Substitutions in an antibody Fv against 3-hydroxybutyryl-CoA dehydrogenase

A helix-borne tyrosine, touched by every heavy-chain loop of the starting antibody, was the landmark of this site. The target was a gammaproteobacterial 3-hydroxybutyryl-CoA dehydrogenase, or possibly one domain of it.

Target sequence: MYFLTSPLNAADLEKCAGIEYTADTMMTFHQMGSDVEKAKDTYAKLFKEKSEIFNKIVDEAKNSPVYADEKEAENAIENFKSKWKKYCLEHNID

Starting Fv: VH: QVQLVQSGAEVKKPGASVKVSCKAFGYTFIKYYIHWVRQAPGQGLEWVGWILPFFDITNYAQKFQGRVTMTRDTSISTAYMELSRLRSDDTAVYYCARFNNLKLGFDIWGQGTMVTVSS VL: DIQMTQSPSSVSASVGDRVTIACRASESGDKVLNWYQQRPGKAPQLLIYARSRLQSGVPSRFSGSGSGTDFTLTINSLQPEDFATYYCQQDGNFRWTFGGGTKLEIK

Predicted complex (target, then binder):
């Protein structure tokens, strides 16, 4: 039984907000020219059991194109954020 | 109206602890890092640390490691900073600030909380 | 952590003047360099982000530039409301550091 008789509630709508924010933040740093690999040293131990997903987000951001055009960079950030939110929801990671 | 509202001024003796609150209004609290920044009278800004409310994870400046604890209560959209073993040189205004991840900067600041540590 | 050295510590100028404030990072690195304005008795406010982008509502007389370890804030044609303290800020391994500040005073 997926949903007894109700749609997603407010708690479900907040699912994966942390992953979404992390993806947004890492891609934003990457588009701004920061070396996001350095985030692993600071953040991985803080995420503990979630360090693998965090490291994957960092790796995918690092390997993405950097756009000189501001609008293209903003689109890349939005797409990356949405992709990881969707992945998190589909795999029930939170 | 997006804003951060902090608790009122505190006067403490050396060796005590202080806990400052920072309540968020007008945005989704758990989605944004909250940073704490202090300013001693007549001095510059000093970064204390951050908390990411969603994961309840923190990162502190080395100077404050072991004396500061940052927490939150997501049910009331409030972040806290507790500083222990206070010294006179901890006298400062303590600000909370929202980190805007699209600007990678602090776009909303609380009004500040004066903490005075005196004998 | 990245240390931020800001100069001068204070400057006196007149309305209409052009002022340049410098900020130097101890390490070459991230483009994430921000400027904040703090008027007396008030909380700081974001002025410039990403080295050169103006925060909403900031007049065009403000500009930021620089790369590597050396960054500048320029204020063209100073106005009375511009007399404040200015801080640069950068991320160093996701730990934030401020410059020591530059107090801009009316001559």
């Amino acid at each position: 039984m997926y949903f007894l008789t109700s749609p997603l509630n407010a708690a479900d709508l907040e699912k994966c907000a942390g992953i979404e924010y992390t993806a947004d933040t890492m891609m934003t740093f990457h588009q701004m020219g920061s070396d996001v690999e350095k985030a692993k040293d600071t953040y991985a131990k803080l995420f503990k059991e979630k360090s693998e997903i965090f490291n994957k987000i960092v790796d995918e951001a690092k390997n993405s194109p950097v756009y000189a055009d501001e609008k293209e960079a903003e689109n890349a950030i939005e797409n990356f954020k949405s992709k990881w939110k969707k992945y998190c929801l589909e795999h029930n990671i939170d | 109206q997006v804003q951060l509202v902090q608790s009122g001024a505190e006067v403490k003796k050396p060796g005590a602890s202080v806990k400052v609150s920072c309540k968020a209004f007008g945005y989704t609290f758990i989605k944004y890092y909250i940073h704490w920044v202090r300013q001693a009278p007549g001095q510059g800004l000093e970064w204390v640390g951050w908390i990411l409310p969603f994961f309840d994870i923190t990162n502190y400046a080395q100077k404050f490691q072991g004396r500061v604890t940052m927490t939150r209560d997501t049910s009331i959209s409030t972040a806290y900073m507790e500083l222990s073993r206070l010294r006179s040189d901890d006298t400062a205004v303590y600000y909370c600030a929202r980190f805007n991840n699209l600007k990678l900067g602090f776009d909303i600041w609380g009004q500040g909380t004066m903490v005075t540590v005196s004998s | 952590d990245i240390q931020m050295t800001q100069s001068p510590s204070s400057v006196s100028a007149s309305v209409g003047d052009r002022v340049t404030i410098a900020c130097r990072a101890s390490e070459s690195g991230d483009k994430v360099l921000n400027w904040y304005q703090q008027r007396p008795g008030k909380a700081p406010q974001l002025l410039i982000y990403a080295r050169s982008r103006l925060q909403s509502g900031v007049p065009s007389r403000f500009s930021g530039s620089g790369s590597g370890t050396d960054f500048t804030l320029t204020i063209n044609s100073l106005q009375p409301e511009d007399f404040a303290t200015y801080y640069c800020q950068q991320d160093g391994n996701f730990r934030w550091t401020f410059g020591g500040g530059t107090k801009l005073e009316i001559k």

Every structure and every effect on binding was computed, not measured, with outcomes reflecting how a prediction model rated the interface. Binder residues are marked HC (heavy chain) or LC (light chain), unmarked residues belong to the target, and numbering is sequential along each chain. Each mutant was built on and compared with the parent, meaning the best design up to that point.

Mutant 1. The substitution HC Trp50 to Asp removed a large CDR-H2 ring that lay against Tyr43 and Leu46. The mutant ranked better and became the parent. The aspartate kept contact with Tyr43 and hydrogen-bonded to it, while HC Asn59 reached Thr42 and LC Trp96 reached Phe29. In this pose, pairing a carboxylate with the tyrosine hydroxyl may have offset contacts lost at Glu14, Ala17 and Phe47.

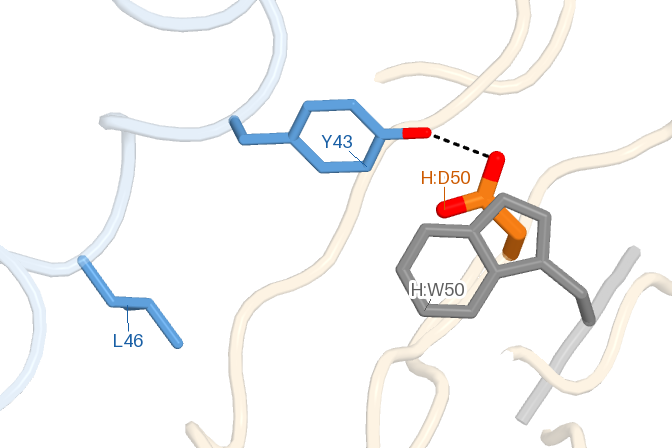
HC Trp50 to Asp, with the old side chain gray, the new one orange, and target Tyr43 and Leu46 blue. Each close-up shows one of several predicted models, with close polar atoms joined by dashes; some don't hold up in repeat predictions, and the text doesn't count them.

Mutant 2. HC Thr58 to Phe was paired with HC Leu104 to His. The CDR-H2 threonine only grazed Thr42 and Tyr43, whereas the CDR-H3 leucine rested on Thr28, Phe29 and Met32. The pair underperformed badly in silico and was dropped. No reliable pose emerged. A polar histidine may have suited that largely greasy patch poorly, but the added phenylalanine could also have been responsible.

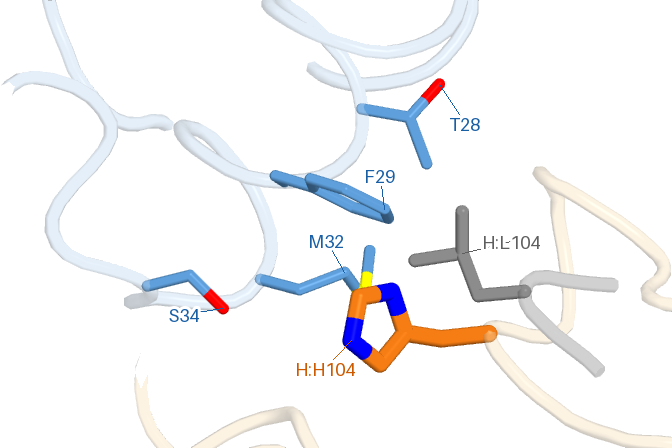
HC Leu104 to His, with target Thr28, Phe29, Met32 and Ser34.

Mutant 3. In CDR-H3, HC Phe99 to Leu replaced a residue that touched Phe29 and made a backbone hydrogen bond to Tyr21. The substitution was predicted to be helpful and was kept. Leucine held the Phe29 contact without that bond. HC Tyr33 moved from Tyr21 to Thr25 and Met26, and HC Asn101 gained a backbone hydrogen bond to Thr28. A smaller but still hydrophobic side chain perhaps gave its neighbours room to settle.

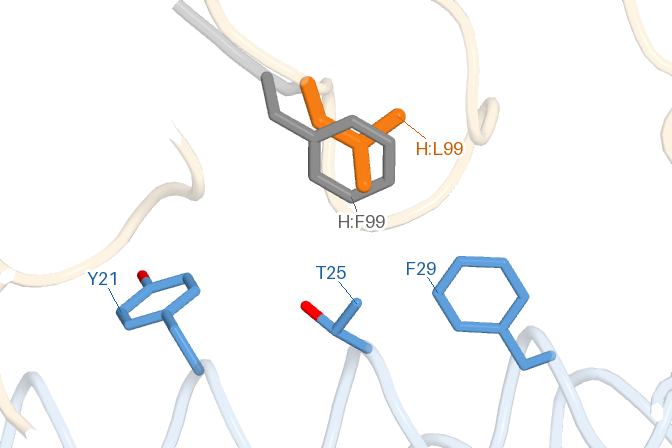
HC Phe99 to Leu, with target Tyr21, Thr25 and Phe29.

Mutant 4. HC Phe54 to Tyr added a hydroxyl to a CDR-H2 residue that contacted Lys15, Gly18 and Ile19 and made a backbone hydrogen bond to Lys50. This mutant outperformed the parent in silico and replaced it. Tyrosine lay against Gly18, Ile19, Lys50 and Asp94. It probably preserved the ring's packing while offering a more polar edge to the charged residues nearby in this pose.

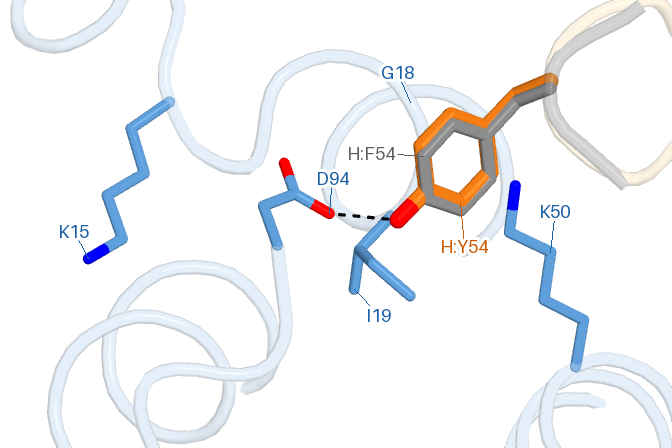
HC Phe54 to Tyr, with target Lys15, Gly18, Ile19, Lys50 and Asp94.

Mutant 5. HC Lys31 to Met, HC Asp50 to Gly and LC Lys31 to Ile came together. The CDR-H1 lysine had leaned on Ala17 and Tyr21, the aspartate by now only brushed Tyr43, and the CDR-L1 lysine met Met32 through packing and a main-chain hydrogen bond. The mutant ranked far worse, leaving the parent in place. It could not be positioned with confidence, so no contacts explained the result.

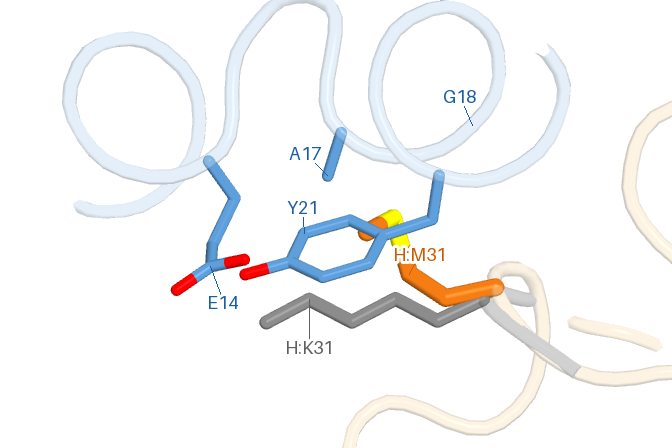
HC Lys31 to Met, laid onto the parent's pose, with target Glu14, Ala17, Gly18 and Tyr21.

Mutant 6. HC Asp50 to Trp restored the starting residue where aspartate scarcely reached Tyr43, and LC Asp91 to Glu lengthened a CDR-L3 side chain that touched Phe29 and hydrogen-bonded to Ser34. The combination ranked better, and both substitutions were carried forward. In a shifted pose, tryptophan covered Thr42 and Tyr43, and glutamate kept the Ser34 bond. HC Lys31 gained a backbone hydrogen bond to Tyr21, and HC Tyr33 reached Phe29. Since aspartate had earlier outranked tryptophan, either the glutamate supplied the gain or the preference at HC position 50 had changed with its surroundings.

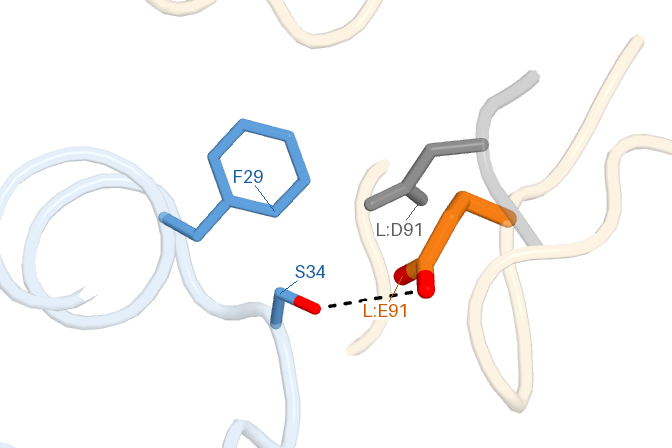
LC Asp91 to Glu, with target Phe29 and Ser34.

Mutant 7. HC Leu102 to Ile altered a CDR-H3 contact with Thr28, while LC Val32 to Tyr enlarged a CDR-L1 residue just within reach of Met32. Together they were predicted to be very harmful, and neither was kept. The pose shifted, with tyrosine against Met32, isoleucine lacking a stable contact, and HC Tyr33 parted from Phe29. Extra bulk in CDR-L1 or altered branching in CDR-H3 may have unseated the loops.

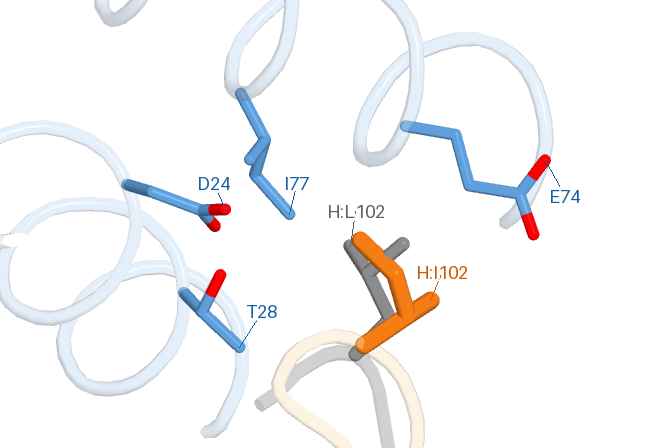
HC Leu102 to Ile, with the parent laid onto the new pose and target Asp24, Thr28, Glu74 and Ile77 drawn.

Mutant 8. HC Phe55 to Tyr accompanied HC Asn101 to Phe. The original CDR-H2 phenylalanine sat among Gly18, Tyr21, Leu46 and Phe47, and the CDR-H3 asparagine against Thr28 and Phe29. Ranking far worse, the mutant was set aside. No trustworthy pose was available to show why. Burying a hydroxyl among hydrophobic residues or crowding CDR-H3 with a ring could each have been costly.

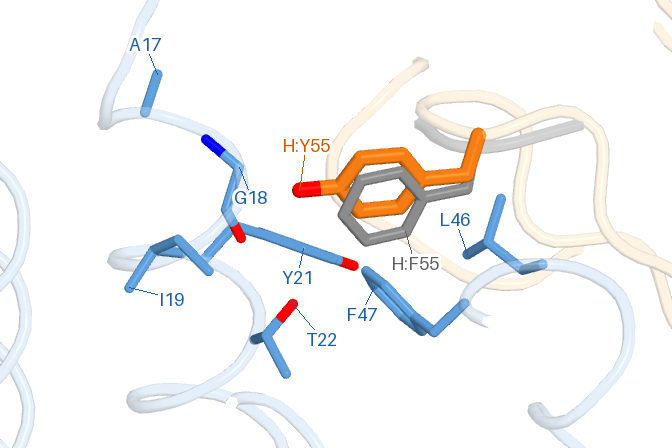
HC Phe55 to Tyr, laid onto the parent's pose, with target residues including Gly18, Tyr21, Leu46 and Phe47.

Mutant 9. This mutant combined HC Leu52 to Asn, HC Tyr54 to Phe and HC Asn100 to Glu. In CDR-H2, the leucine touched Tyr21, and the tyrosine touched Gly18 and Tyr21 while hydrogen-bonding to the Ala17 backbone. HC Asn100, in CDR-H3, had no lasting target contact. The set outperformed the parent in silico and was adopted whole. HC Asn52 both touched and hydrogen-bonded to Tyr21. HC Phe54 spread across Leu8, Ala17, Gly18 and Tyr21 and formed a main-chain hydrogen bond with Leu8. HC Glu100 found no steady partner, so the CDR-H2 changes seemed the likelier cause, although none was tested alone.

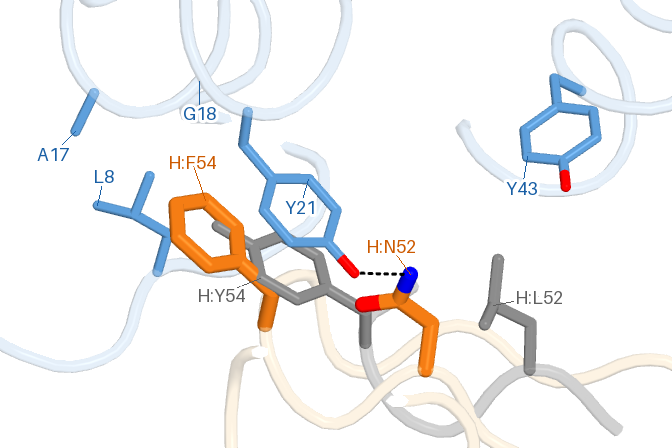
HC Tyr54 to Phe and HC Leu52 to Asn, with target Leu8, Ala17, Gly18, Tyr21 and Tyr43.

Mutant 10. HC Leu99 to Lys put a charge where leucine had rested on Phe29. The mutant ranked far below the parent and was discarded. The antibody took up a different pose, with the lysine against Phe3. Phenylalanine and leucine had both sat beside Phe29, so the cost of burying a charge there was a plausible reason.

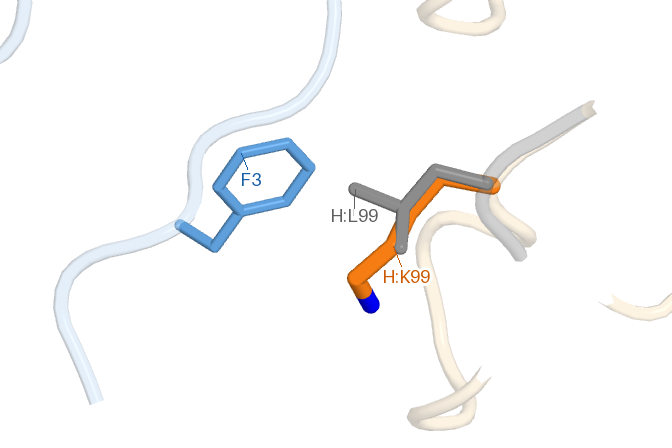
HC Leu99 to Lys, with the parent laid onto the new pose and target Phe3 drawn.

Mutant 11. In CDR-L2, LC Arg53 to Leu replaced a side chain that hydrogen-bonded to the backbone of Ala68, in a target loop. This was predicted to be strongly harmful, and the arginine stayed. Leucine ended up on Tyr43 and Leu46 in a different pose. Its side chain could not donate a hydrogen bond, suggesting that the Ala68 link had helped orient the light chain.

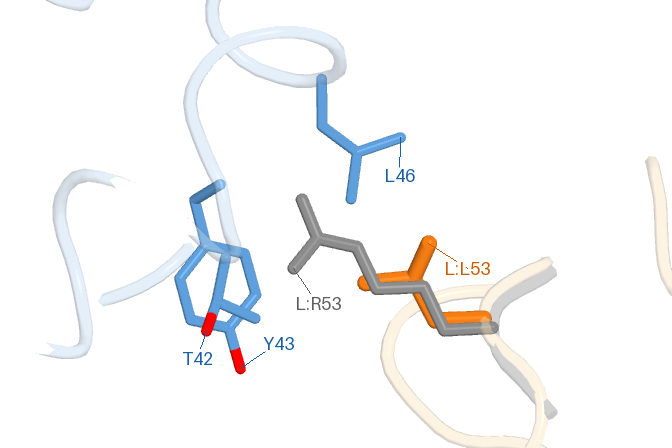
LC Arg53 to Leu, with the parent laid onto the new pose and target Thr42, Tyr43 and Leu46 drawn.

Mutant 12. LC Arg53 to Phe exchanged the same partner of Ala68 for an aromatic ring. The mutant underperformed by a wide margin in silico and was not retained. The pose again differed, this time placing the new residue against Thr42. A larger hydrophobic group evidently could not stand in for arginine's charge, reach or hydrogen bonding.

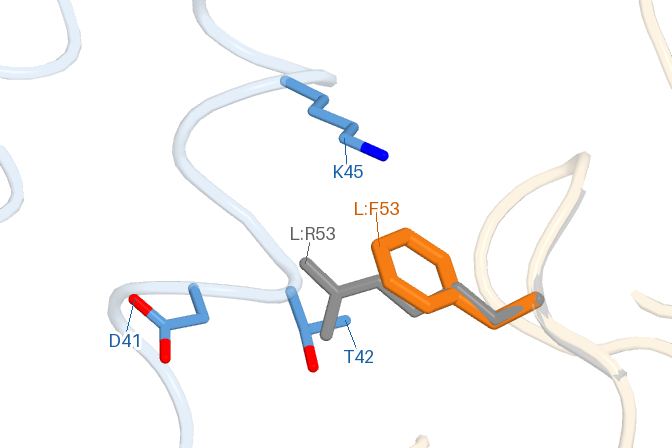
LC Arg53 to Phe, with the parent laid onto the new pose and target Asp41, Thr42 and Lys45 drawn.

Mutant 13. LC Val32 to Trp enlarged the CDR-L1 residue that now lay against Gly33. It ranked far worse, so valine remained. Tryptophan contacted Met32, the pose shifted, and the heavy chain lost the links from HC Lys31 to Tyr21, HC Trp50 to Leu46 and HC Phe55 to Leu13. A large ring here probably levered the antibody out of position, which would also fit mutant 7.

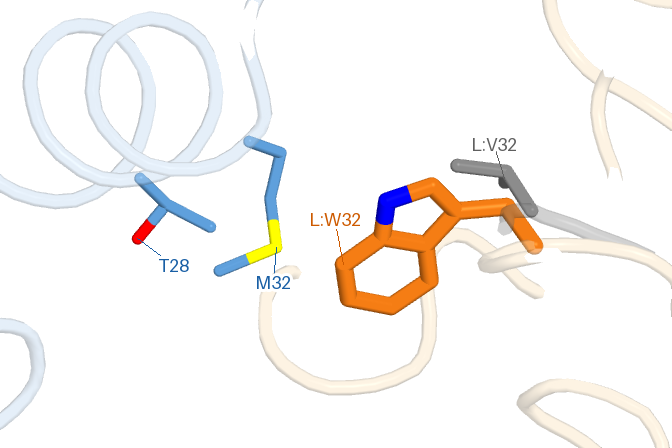
LC Val32 to Trp, with the parent laid onto the new pose and target Thr28 and Met32 drawn.

Mutant 14. HC Phe54 to Leu took the ring from a residue that spanned Leu8, Ala17, Gly18 and Tyr21 and shared a main-chain hydrogen bond with Leu8. The predicted harm was large, and the parent stood. In a shifted pose, leucine retained only Tyr21, and HC Phe55 lost Phe47. Both phenylalanine and tyrosine had served here, so a flat ring seemed important for covering the helix at Gly18, which lacked a side chain.

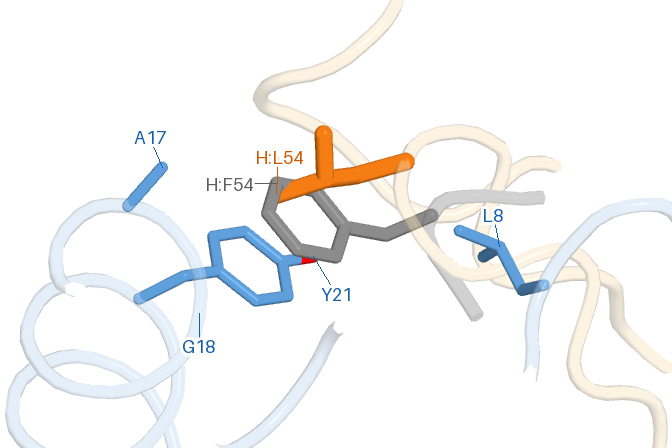
HC Phe54 to Leu, with target Leu8, Ala17, Gly18 and Tyr21.

Mutant 15. LC Lys31 to Ser shortened a CDR-L1 residue that by then only skimmed Gly33. The substitution was predicted to be harmless, ranking about level, and the parent was kept. Serine skimmed Gly33 too, although LC Asn93 lost its hydrogen bond to Lys38. The side chain at this peripheral position apparently contributed little.

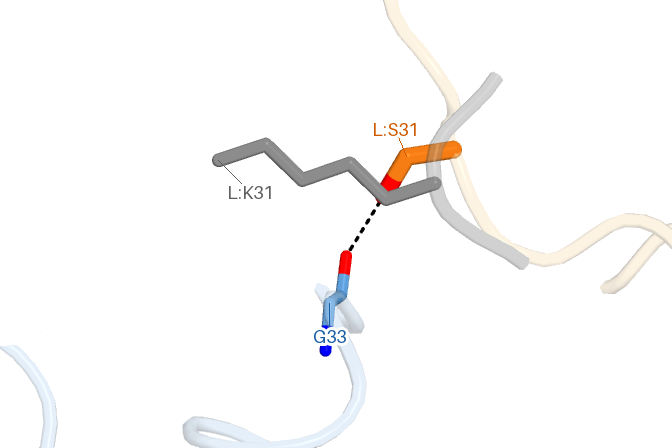
LC Lys31 to Ser, with target Gly33.

Mutant 16. HC Lys31 to Phe, HC Phe55 to Trp and HC Thr58 to Ile were made together. The lysine had a backbone hydrogen bond to Tyr21, and the threonine lightly touched Leu46. HC Phe55 nestled among Asn9, Leu13, Gly18, Tyr21 and Phe47, with a main-chain hydrogen bond to Ala10. The mutant ranked worse and was not kept. In a shifted pose, HC Phe31 lay on Ala17 and Tyr21, while isoleucine had no stable contact. Tryptophan met Gly18, Leu46, Lys50 and target Phe54 and hydrogen-bonded to Thr22, but HC Asn52 lost its bond to Tyr21. The larger ring may have displaced CDR-H2, though its effect was not isolated.

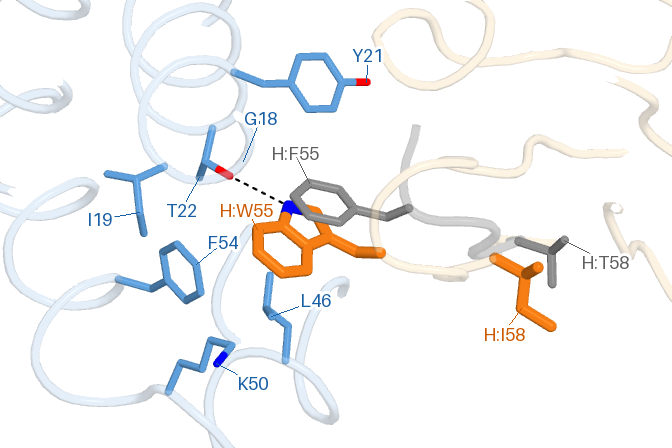
HC Phe55 to Trp and HC Thr58 to Ile, with target residues including Gly18, Tyr21, Thr22, Leu46 and Lys50.

The best design overall was mutant 9, which ranked far better than the start and had a confidently predicted interface. Its net substitutions were HC Leu52 to Asn, HC Phe99 to Leu, HC Asn100 to Glu and LC Asp91 to Glu.

Final Fv: VH: QVQLVQSGAEVKKPGASVKVSCKAFGYTFIKYYIHWVRQAPGQGLEWVGWINPFFDITNYAQKFQGRVTMTRDTSISTAYMELSRLRSDDTAVYYCARLENLKLGFDIWGQGTMVTVSS VL: DIQMTQSPSSVSASVGDRVTIACRASESGDKVLNWYQQRPGKAPQLLIYARSRLQSGVPSRFSGSGSGTDFTLTINSLQPEDFATYYCQQEGNFRWTFGGGTKLEIK

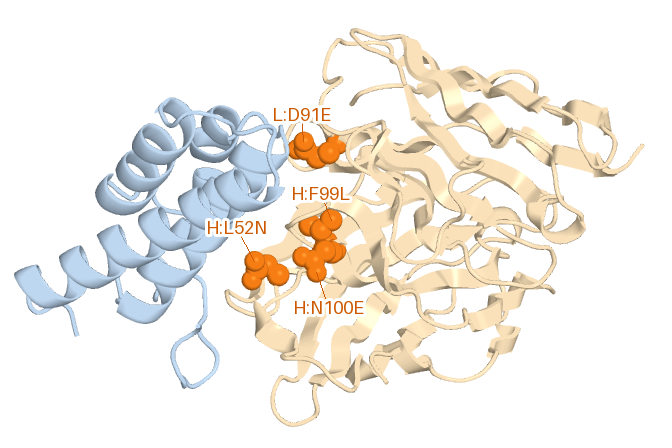
The whole final complex, with the target pale blue, the binder pale orange and side chains that differ from the start as orange spheres.

The predictions favored a binder that covered two hydrophobic patches and bordered them with hydrogen bonds. Around Gly18 and Tyr21, that meant an aromatic ring at HC position 54, with HC Phe55 beside it and HC Asn52 and the HC Lys31 backbone bonding to Tyr21. Around Phe29 and Met32, it meant aliphatic HC Leu99 and HC Leu104, supported by HC Tyr33 and LC Phe94. The polar links ran from LC Arg53 to Ala68 and from LC Glu91 to Ser34. HC position 50 accepted aspartate or tryptophan depending on context, and LC position 31 tolerated serine.

Single substitutions argued most clearly against lysine at HC position 99, losing the ring at HC position 54, a bulky ring at LC position 32 and hydrophobic replacements for LC Arg53. More tentatively, because these changes came only in combinations, the predictions favored leaving HC Phe55, HC Asn101 and HC Leu104 as they were.